# Mutational analysis of a minibinder against a Halocatena DUF7344 protein

The target was a DUF7344 domain-containing protein from Halocatena.

Target sequence: MTGELTIHTESLRSLPDDTAVFESIINFRRRTMIRYMGQLPPDAAVETSELARVCAAVEQDLPLHKVNHQTYRHAYQAVRQRDIPHLADENVLKRHDRDTITRGKAFPVFIELLGAMDGQLD

Starting binder sequence: SQLEELQGMISILGVFAKQDPEVNERLKKAIQVYEVFLKFRKEGDEENTEIAYALALRVLTNVAKFAAIKQLEKLNQ

Computed backbone of the complex, before any changes:
């Protein structure tokens, strides 16, 4: 291999991994969390358990009152251990105390991106 | 300017996208982020424009990295 290809566009700026951006909106649970928060007042705070219950209900196509304990526990584990940390790292959501969640600084950008992608796919 | 930088990156990557369907698919997704940047810029929303700019730059840079890897693979064939 003679001559090394130089990616001049990479010299513009160093950025975090881009997989995390699209994983925020490709994942069904994370989309559900973003949409749910978007239906609330902009300064609303929710608990992790509320997000988990909503995700479980939407995933199983059930009313909130019909989500059983086992389904809720599975969603809670995923939401707490993977989804909230991911969305917080991307500034889509913000954690307060142990269990209180609000919109993060990037939330308006991500809600717009989610809307743009849905409109093109549908 | 931010606009000129993003447009320049998209233009360059468009050349590679014509040659490689995988680059094209990645560029299409990155352009959606660029369009969100344009929307906030048009609205005069400075804070969200800066956030969307950083996001668009990040995703376009990774398309460039992917395109470069694909170019190296072609040279080795």
């Amino acid at each position: 291999m003679t001559g090394e290809l130089t990616i001049h566009t990479e010299s513009l700026r160093s950025l975090p991994d881009d997989t995390a951006v699209f994983e925020s909106i490709i994942n069904f649970r994370r989309r559900t969390m973003i949409r749910y928060m978007g239906q609330l007042p902009p300064d609303a705070a929710v608990e992790t358990s509320e997000l988990a219950r909503v995700c479980a209900a939407v995933e199983q196509d059930l009313p909130l009152h019909k989500v059983n304990h086992q389904t809720y526990r599975h969603a809670y584990q995923a939401v707490r251990q993977r989804d909230i940390p991911h969305l917080a790292d991307e500034n889509v959501l913000k954690r307060h105390d142990r269990d209180t969640i609000t919109r993060g600084k990037a939330f308006p950008v991500f809600i717009e991106l989610l809307g743009a992608m849905d409109g093109q796919l549908d | 300017s931010q606009l000129e930088e993003l447009q320049g990156m998209i233009s360059i990557l468009g050349v590679f996208a014509k040659q490689d369907p995988e680059v094209n698919e990645r560029l299409k997704k990155a352009i959606q982020v660029y369009e969100v940047f344009l929307k906030f810029r048009k609205e005069g929303d400075e804070e969200n424009t800066e956030i969307a700019y950083a996001l668009a730059l990040r995703v376009l840079t990774n398309v460039a990295k992917f395109a470069a890897i694909k170019q190296l693979e072609k040279l080795n064939q």

All structures and effects on binding described here were computed, and none was measured.

## The central face of helices 2 and 3 and its surroundings

The first trial mutated binder leucine 55 to serine, in helix 3, and gave a far poorer predicted binder than the starting design. Leu55 had rested against the target's Val21, Val109 and Phe110, whereas the serine variant could not be placed reliably on the target. A small polar side chain probably left this hydrophobic patch uncovered.

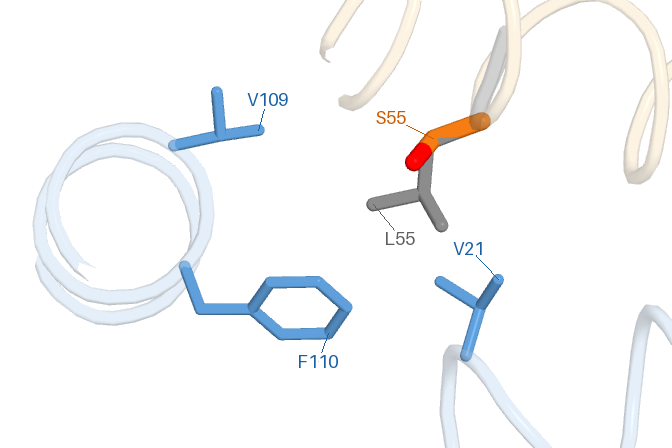
Binder leucine 55 to serine beside target Val21, Val109 and Phe110, with the old side chain in gray, the new one in orange and target residues in blue. Each close-up shows one of several predicted models, with close polar atoms joined by dashes; the description keeps to bonds found in a majority of the models.

Mutating tyrosine 53 to tryptophan, in the same helix, left the prediction about level. Neither ring made a lasting contact with the target, so the larger aromatic surface apparently had nothing to cover. The starting design remained the running best.

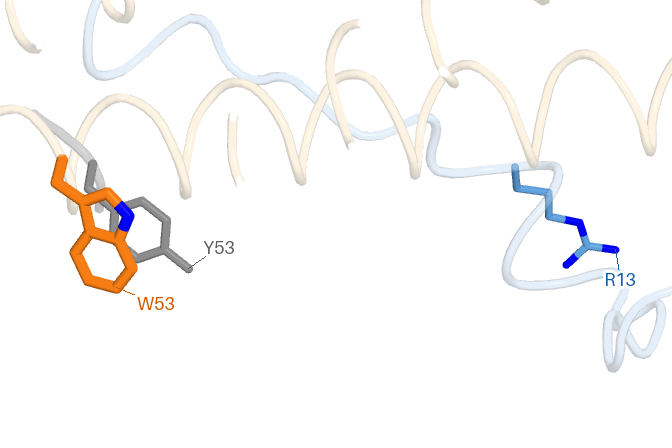
Binder tyrosine 53 to tryptophan, shown with target Arg13.

The next trial changed arginine 58 to glutamate, also in helix 3, and the variant underperformed in silico. Arg58 had formed a salt bridge with the target's Glu90, and glutamate put a negative charge beside that same carboxylate. Exchanging attraction for repulsion was the likely cost. A new salt bridge between binder Arg26 and target Asp18 did not make up for it.

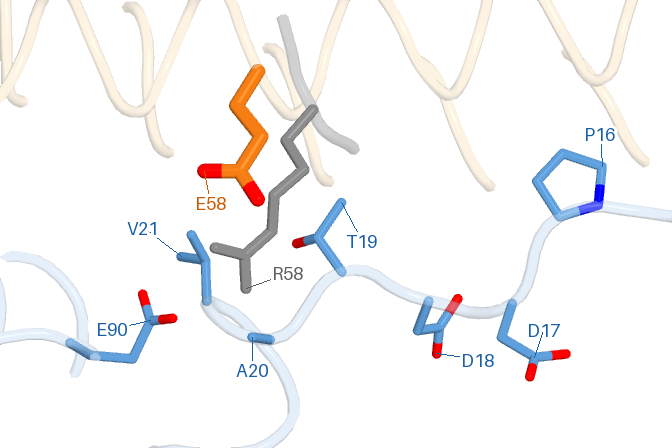
Binder arginine 58 to glutamate, with target Glu90 and the stretch from Pro16 to Val21.

With leucine 55 mutated to tyrosine, the design came out behind in the prediction. The ring retained contact with target Val21 and Phe110, reached Ala106 and hydrogen-bonded to the backbone of Glu90. However, both this position and binder Asn48 lost contact with target Val109. Together with the serine result, this suggested that the site preferred a nonpolar side chain of about leucine's size, and that an added hydrogen bond was no substitute for fit.

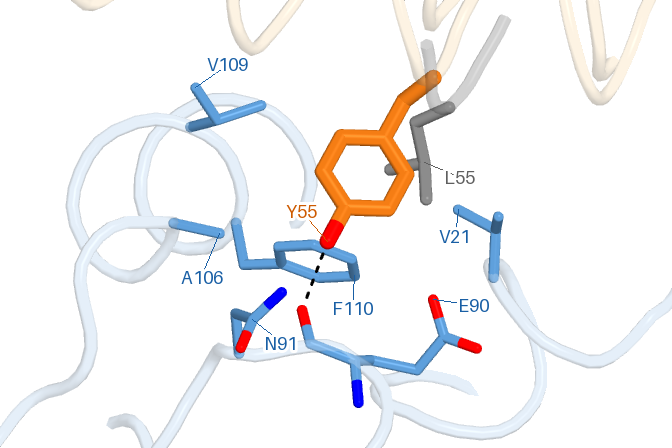
Binder leucine 55 to tyrosine among target Val21, Glu90, Asn91, Ala106, Val109 and Phe110.

In helix 2, mutation of phenylalanine 40 to serine made the design far less likely to bind, by the model. The phenyl ring had lain across the target's Pro108, Val109 and Glu112, and without it no dependable binding arrangement emerged. As at position 55, serine presumably offered too little nonpolar surface to replace an anchoring side chain.

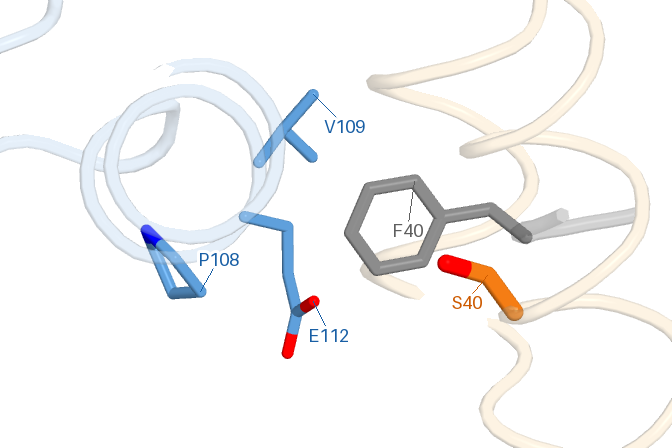
Binder phenylalanine 40 to serine, facing target Pro108, Val109 and Glu112.

Changing the binder's isoleucine 12 to leucine, in helix 1, made no appreciable difference to the prediction. Neither isomer engaged the target consistently, and the exchange preserved size and hydrophobicity. The running best was still the starting design.

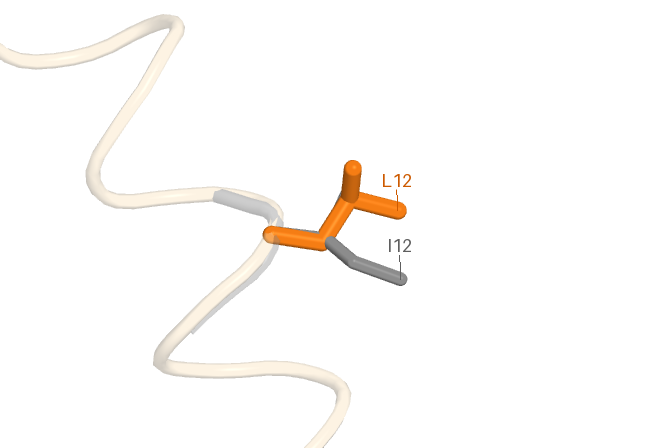
Binder isoleucine 12 to leucine, with the old binder laid onto the new pose and no target residue near enough to draw.

## Helix 3 and the target's N-terminal region

Mutation of leucine 72 to glutamate, near the end of helix 3, produced a better predicted binder, which became the running best. Leu72 had no persistent partner on the target, but Glu72 lay against target Thr9, and binder Lys65 gained contact with target Leu12. No salt bridge appeared for the glutamate. The benefit may instead have come from the way this end of the helix settled against the target's N-terminal segment.

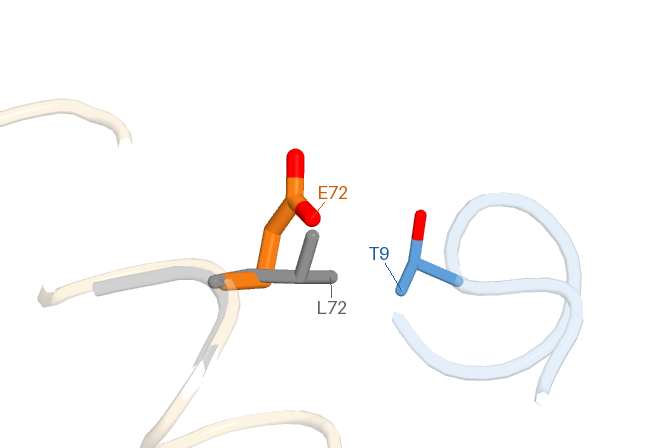
Binder leucine 72 to glutamate near target Thr9, with the old binder superimposed on the new pose.

On that background, lysine 65 to glycine, in the same helix, outperformed the running best in silico and was carried forward with Glu72. Lys65 had leaned on the target's Leu12 and Leu15. Glycine only grazed Leu12, and binder Ile69 also lost its contact with target Leu15. The contacts did not explain the improvement, particularly as glycine usually destabilizes a helix.

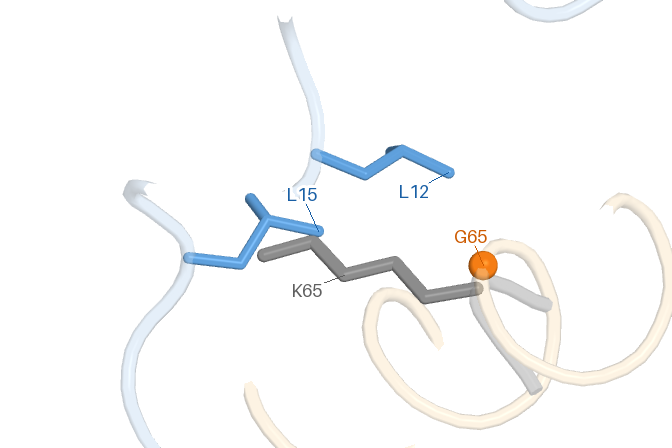
Binder lysine 65 to glycine, alongside target Leu12 and Leu15.

The following trial mutated valine 59 to alanine, midway along helix 3, and was inferior by the score. Val59 had fitted against target Val21 and Phe22, while alanine made only marginal contact with Val21. Elsewhere, binder Leu13 met target Leu5 and binder Arg58 met target Val21, but binder Lys29 parted from target Met117. The shorter side chain probably left a hydrophobic site underfilled.

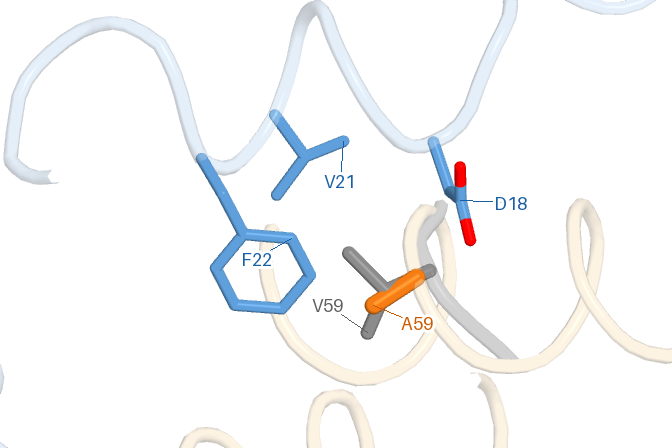
Binder valine 59 to alanine, opposite target Asp18, Val21 and Phe22.

Changing valine 59 to leucine put the design far behind in the prediction. Leucine touched target Asp18 and Val21 but no longer Phe22, and the binder's Lys29 and Gln32 both lost contact with target Met117. Because leucine is also hydrophobic, shape seemed to be the difficulty: a longer side chain, branching farther from the backbone, may have disturbed the seating of the neighboring helix. Valine was retained.

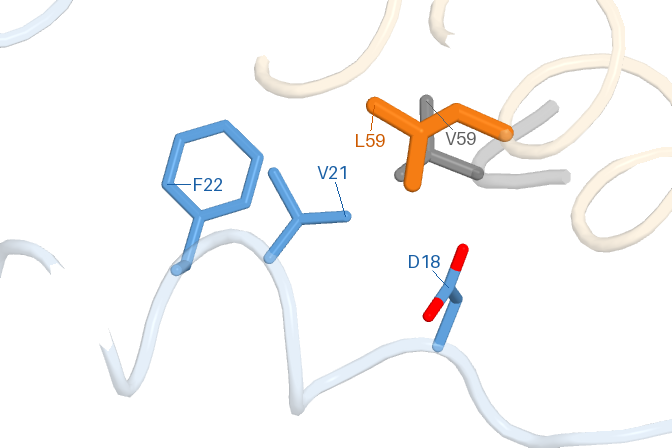
Binder valine 59 to leucine, with target Asp18, Val21 and Phe22.

One turn along the helix, asparagine 62 to serine performed about as well in silico as the running best and was not adopted. Asn62 had hydrogen-bonded to the backbone of target Pro16 and rested on Asp18. Serine preserved both interactions and added a hydrogen bond to the Asp18 backbone. Either small polar side chain appeared to suit this target loop, and the extra bond brought no evident advantage.

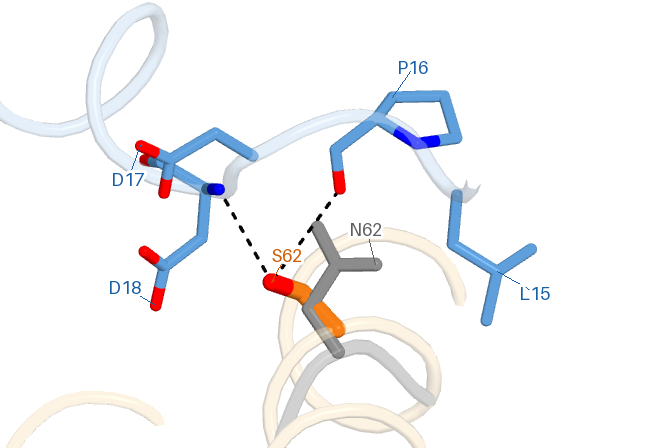
Binder asparagine 62 to serine beside the target loop of Leu15, Pro16, Asp17 and Asp18.

## Helices 2 and 3 along the target's C-terminal helix and Asp18 loop

Mutating glutamine 32 to phenylalanine, in helix 2, made the design more likely to bind, by the model. Gln32 had touched target Met117 and hydrogen-bonded to Gln120. The ring gave up that bond and spread over Ala116, Met117 and Gln120. Covering this largely nonpolar surface was plausibly worth more than a hydrogen bond for which water could compete. Phe32 joined Gly65 and Glu72 in the running best.

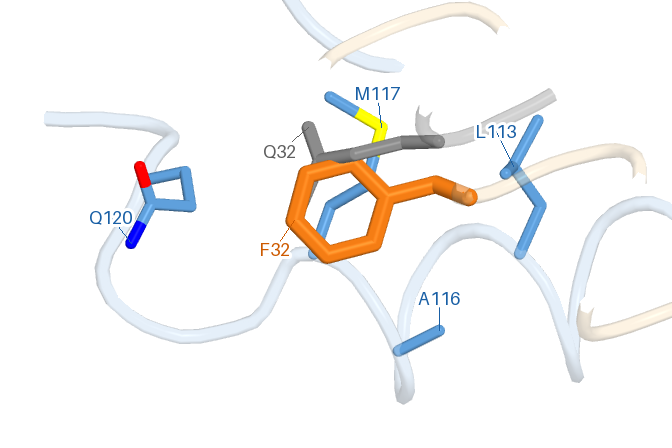
Binder glutamine 32 to phenylalanine, with target Leu113, Ala116, Met117 and Gln120.

Against this new running best, asparagine 62 to tyrosine came out roughly even and was set aside. Tyrosine stayed in contact with target Asp18 but lost the hydrogen bond to the Pro16 backbone. Since serine had also been neutral, position 62 seemed to depend little on side-chain size or on any particular hydrogen bond.

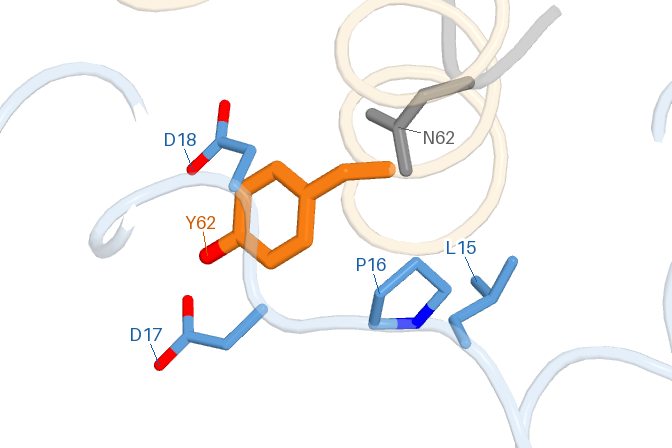
Binder asparagine 62 to tyrosine, next to target Leu15, Pro16, Asp17 and Asp18.

The mutation of phenylalanine 40 to arginine was far inferior by the score. Arginine formed a salt bridge with target Glu112, but the ring's packing against Pro108, Val109 and Glu112 disappeared, as did the contact between binder Asn48 and target Pro108. Both replacements of Phe40 thus pointed to a need for broad nonpolar contact, which a complementary charge could not supply.

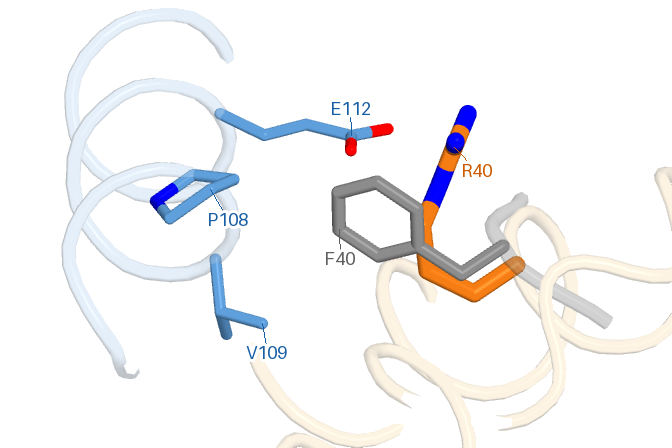
Binder phenylalanine 40 to arginine, facing target Pro108, Val109 and Glu112.

## The periphery of the interface

In a binder loop, aspartate 20 to phenylalanine gave neither a better nor a poorer predicted binder. The position had no sustained contact with the target before or after. Unlike Phe32, this added ring apparently found no target surface to cover.

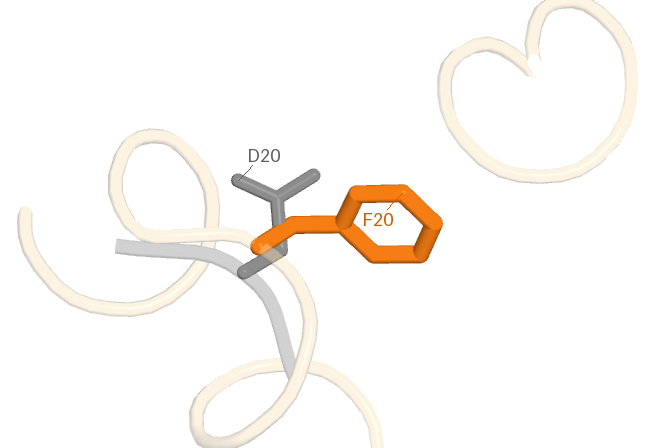
Binder aspartate 20 to phenylalanine, with no target residue close enough to be shown.

Mutation of leucine 75 to methionine, at the far end of helix 3, left the prediction essentially unchanged. Neither side chain held a stable contact with the target, which was consistent with a neutral exchange between similar hydrophobic residues.

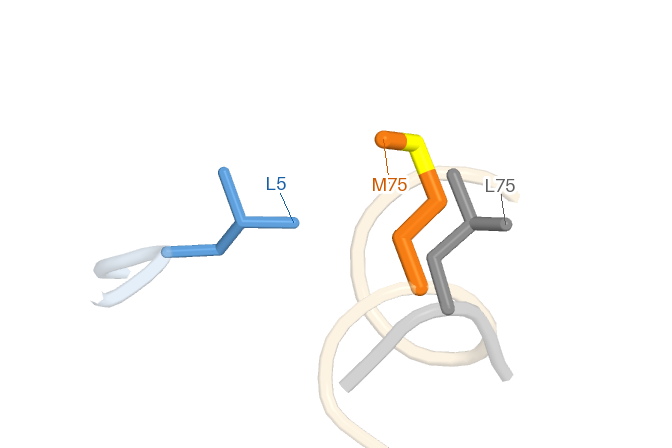
Binder leucine 75 to methionine, shown with target Leu5.

The trial of glutamate 43 to arginine, in helix 2, finished about level with the running best. Glu43 had no regular target partner, whereas Arg43 formed a salt bridge with target Glu112. Binder Lys39 meanwhile ceased to pack against Glu112, so one interaction may simply have offset another. None of these peripheral mutations was carried forward.

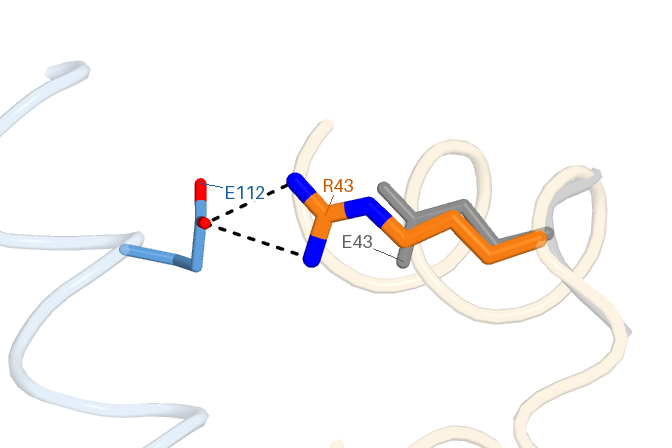
Binder glutamate 43 to arginine near target Glu112, with the old binder overlaid on the new pose.

## The surface around target Phe22

Mutating valine 59 to tyrosine yielded a far poorer predicted binder. In the running best, Val59 contacted target Asp18, Val21 and Phe22. Tyrosine pressed against Val21, Phe22 and Ile25 and hydrogen-bonded to the Val21 backbone, but the binder shifted on the target and its Val33 lost contact with Phe22. The ring probably could not fit without displacing the binder. With the alanine and leucine results, this implied a site closely matched to valine, where excess bulk cost more than too little.

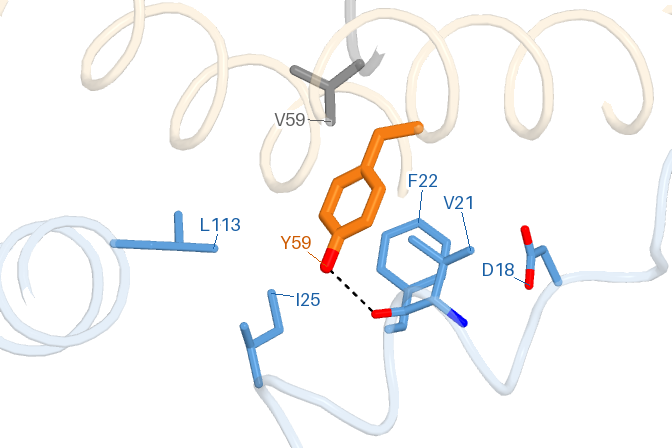
Binder valine 59 to tyrosine among target Asp18, Val21, Phe22, Ile25 and Leu113.

The mutation of valine 33 to proline, within helix 2, underperformed in silico and was not kept. Proline contacted target Phe22 and Leu113 as valine had. In addition, binder Arg26 gained a salt bridge with target Asp18, and binder Leu55 gained contact with target Val21. These contacts did not account for the decline. A likelier cause was strain in the helix, since proline restricts the backbone and lacks the amide hydrogen needed for helical bonding.

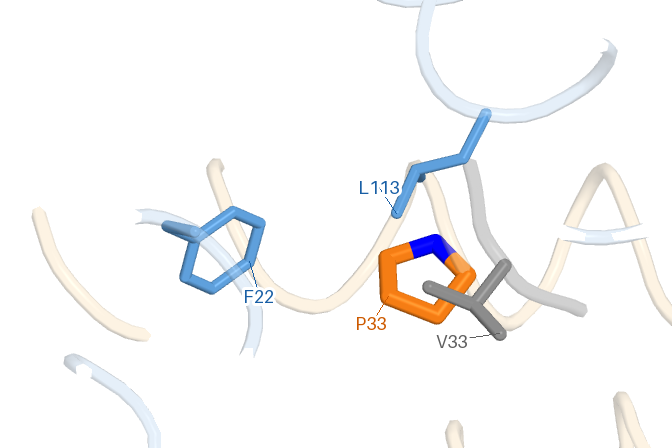
Binder valine 33 to proline, beside target Phe22 and Leu113.

## The complete interface

The best design overall combined leucine 72 to glutamate, lysine 65 to glycine and glutamine 32 to phenylalanine. It came out far ahead of the starting design in the prediction, and its interface was modelled with confidence.

Final binder sequence: SQLEELQGMISILGVFAKQDPEVNERLKKAIFVYEVFLKFRKEGDEENTEIAYALALRVLTNVAGFAAIKQEEKLNQ

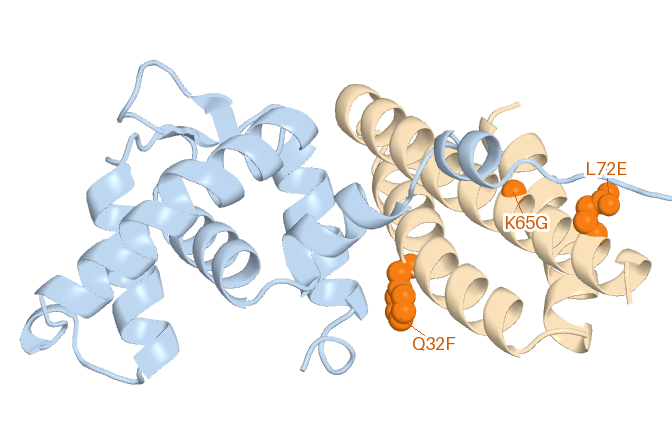
The final complex, with the target in pale blue, the binder in pale orange and the side chains that differ from the start as orange spheres.

The predictions favored a closely fitted hydrophobic face on binder helices 2 and 3. Its main requirements were an aromatic ring at position 40 over target Pro108 and Val109, leucine at 55 against target Phe110, and compact valine at 59 against target Val21 and Phe22. Phenylalanine at 32 extended this face over target Ala116 and Met117, while valine at 33 covered target Phe22 and Leu113. Binder Val36, Asn48, Ile51 and Ala52 surrounded target Val109, although their individual importance was not tested.

Beside that face, the predictions favored a positive residue at position 58 opposite target Glu90, and the untested binder Lys39 paired similarly with target Glu112. Toward the end of helix 3 they preferred glycine at 65 and glutamate at 72, the latter touching target Ile7 in the final model, though the reasons were less clear. Position 62 accepted both small polar and aromatic side chains, and the substitutions tried at binder positions 12, 20, 43, 53 and 75 mattered little.

By the same predictions, a binder should avoid small polar or charged replacements at 40, serine or tyrosine at 55, side chains smaller or larger than valine at 59, a negative charge at 58, and proline at 33. New hydrogen bonds and salt bridges did not rescue any variant that had lost its hydrophobic fit.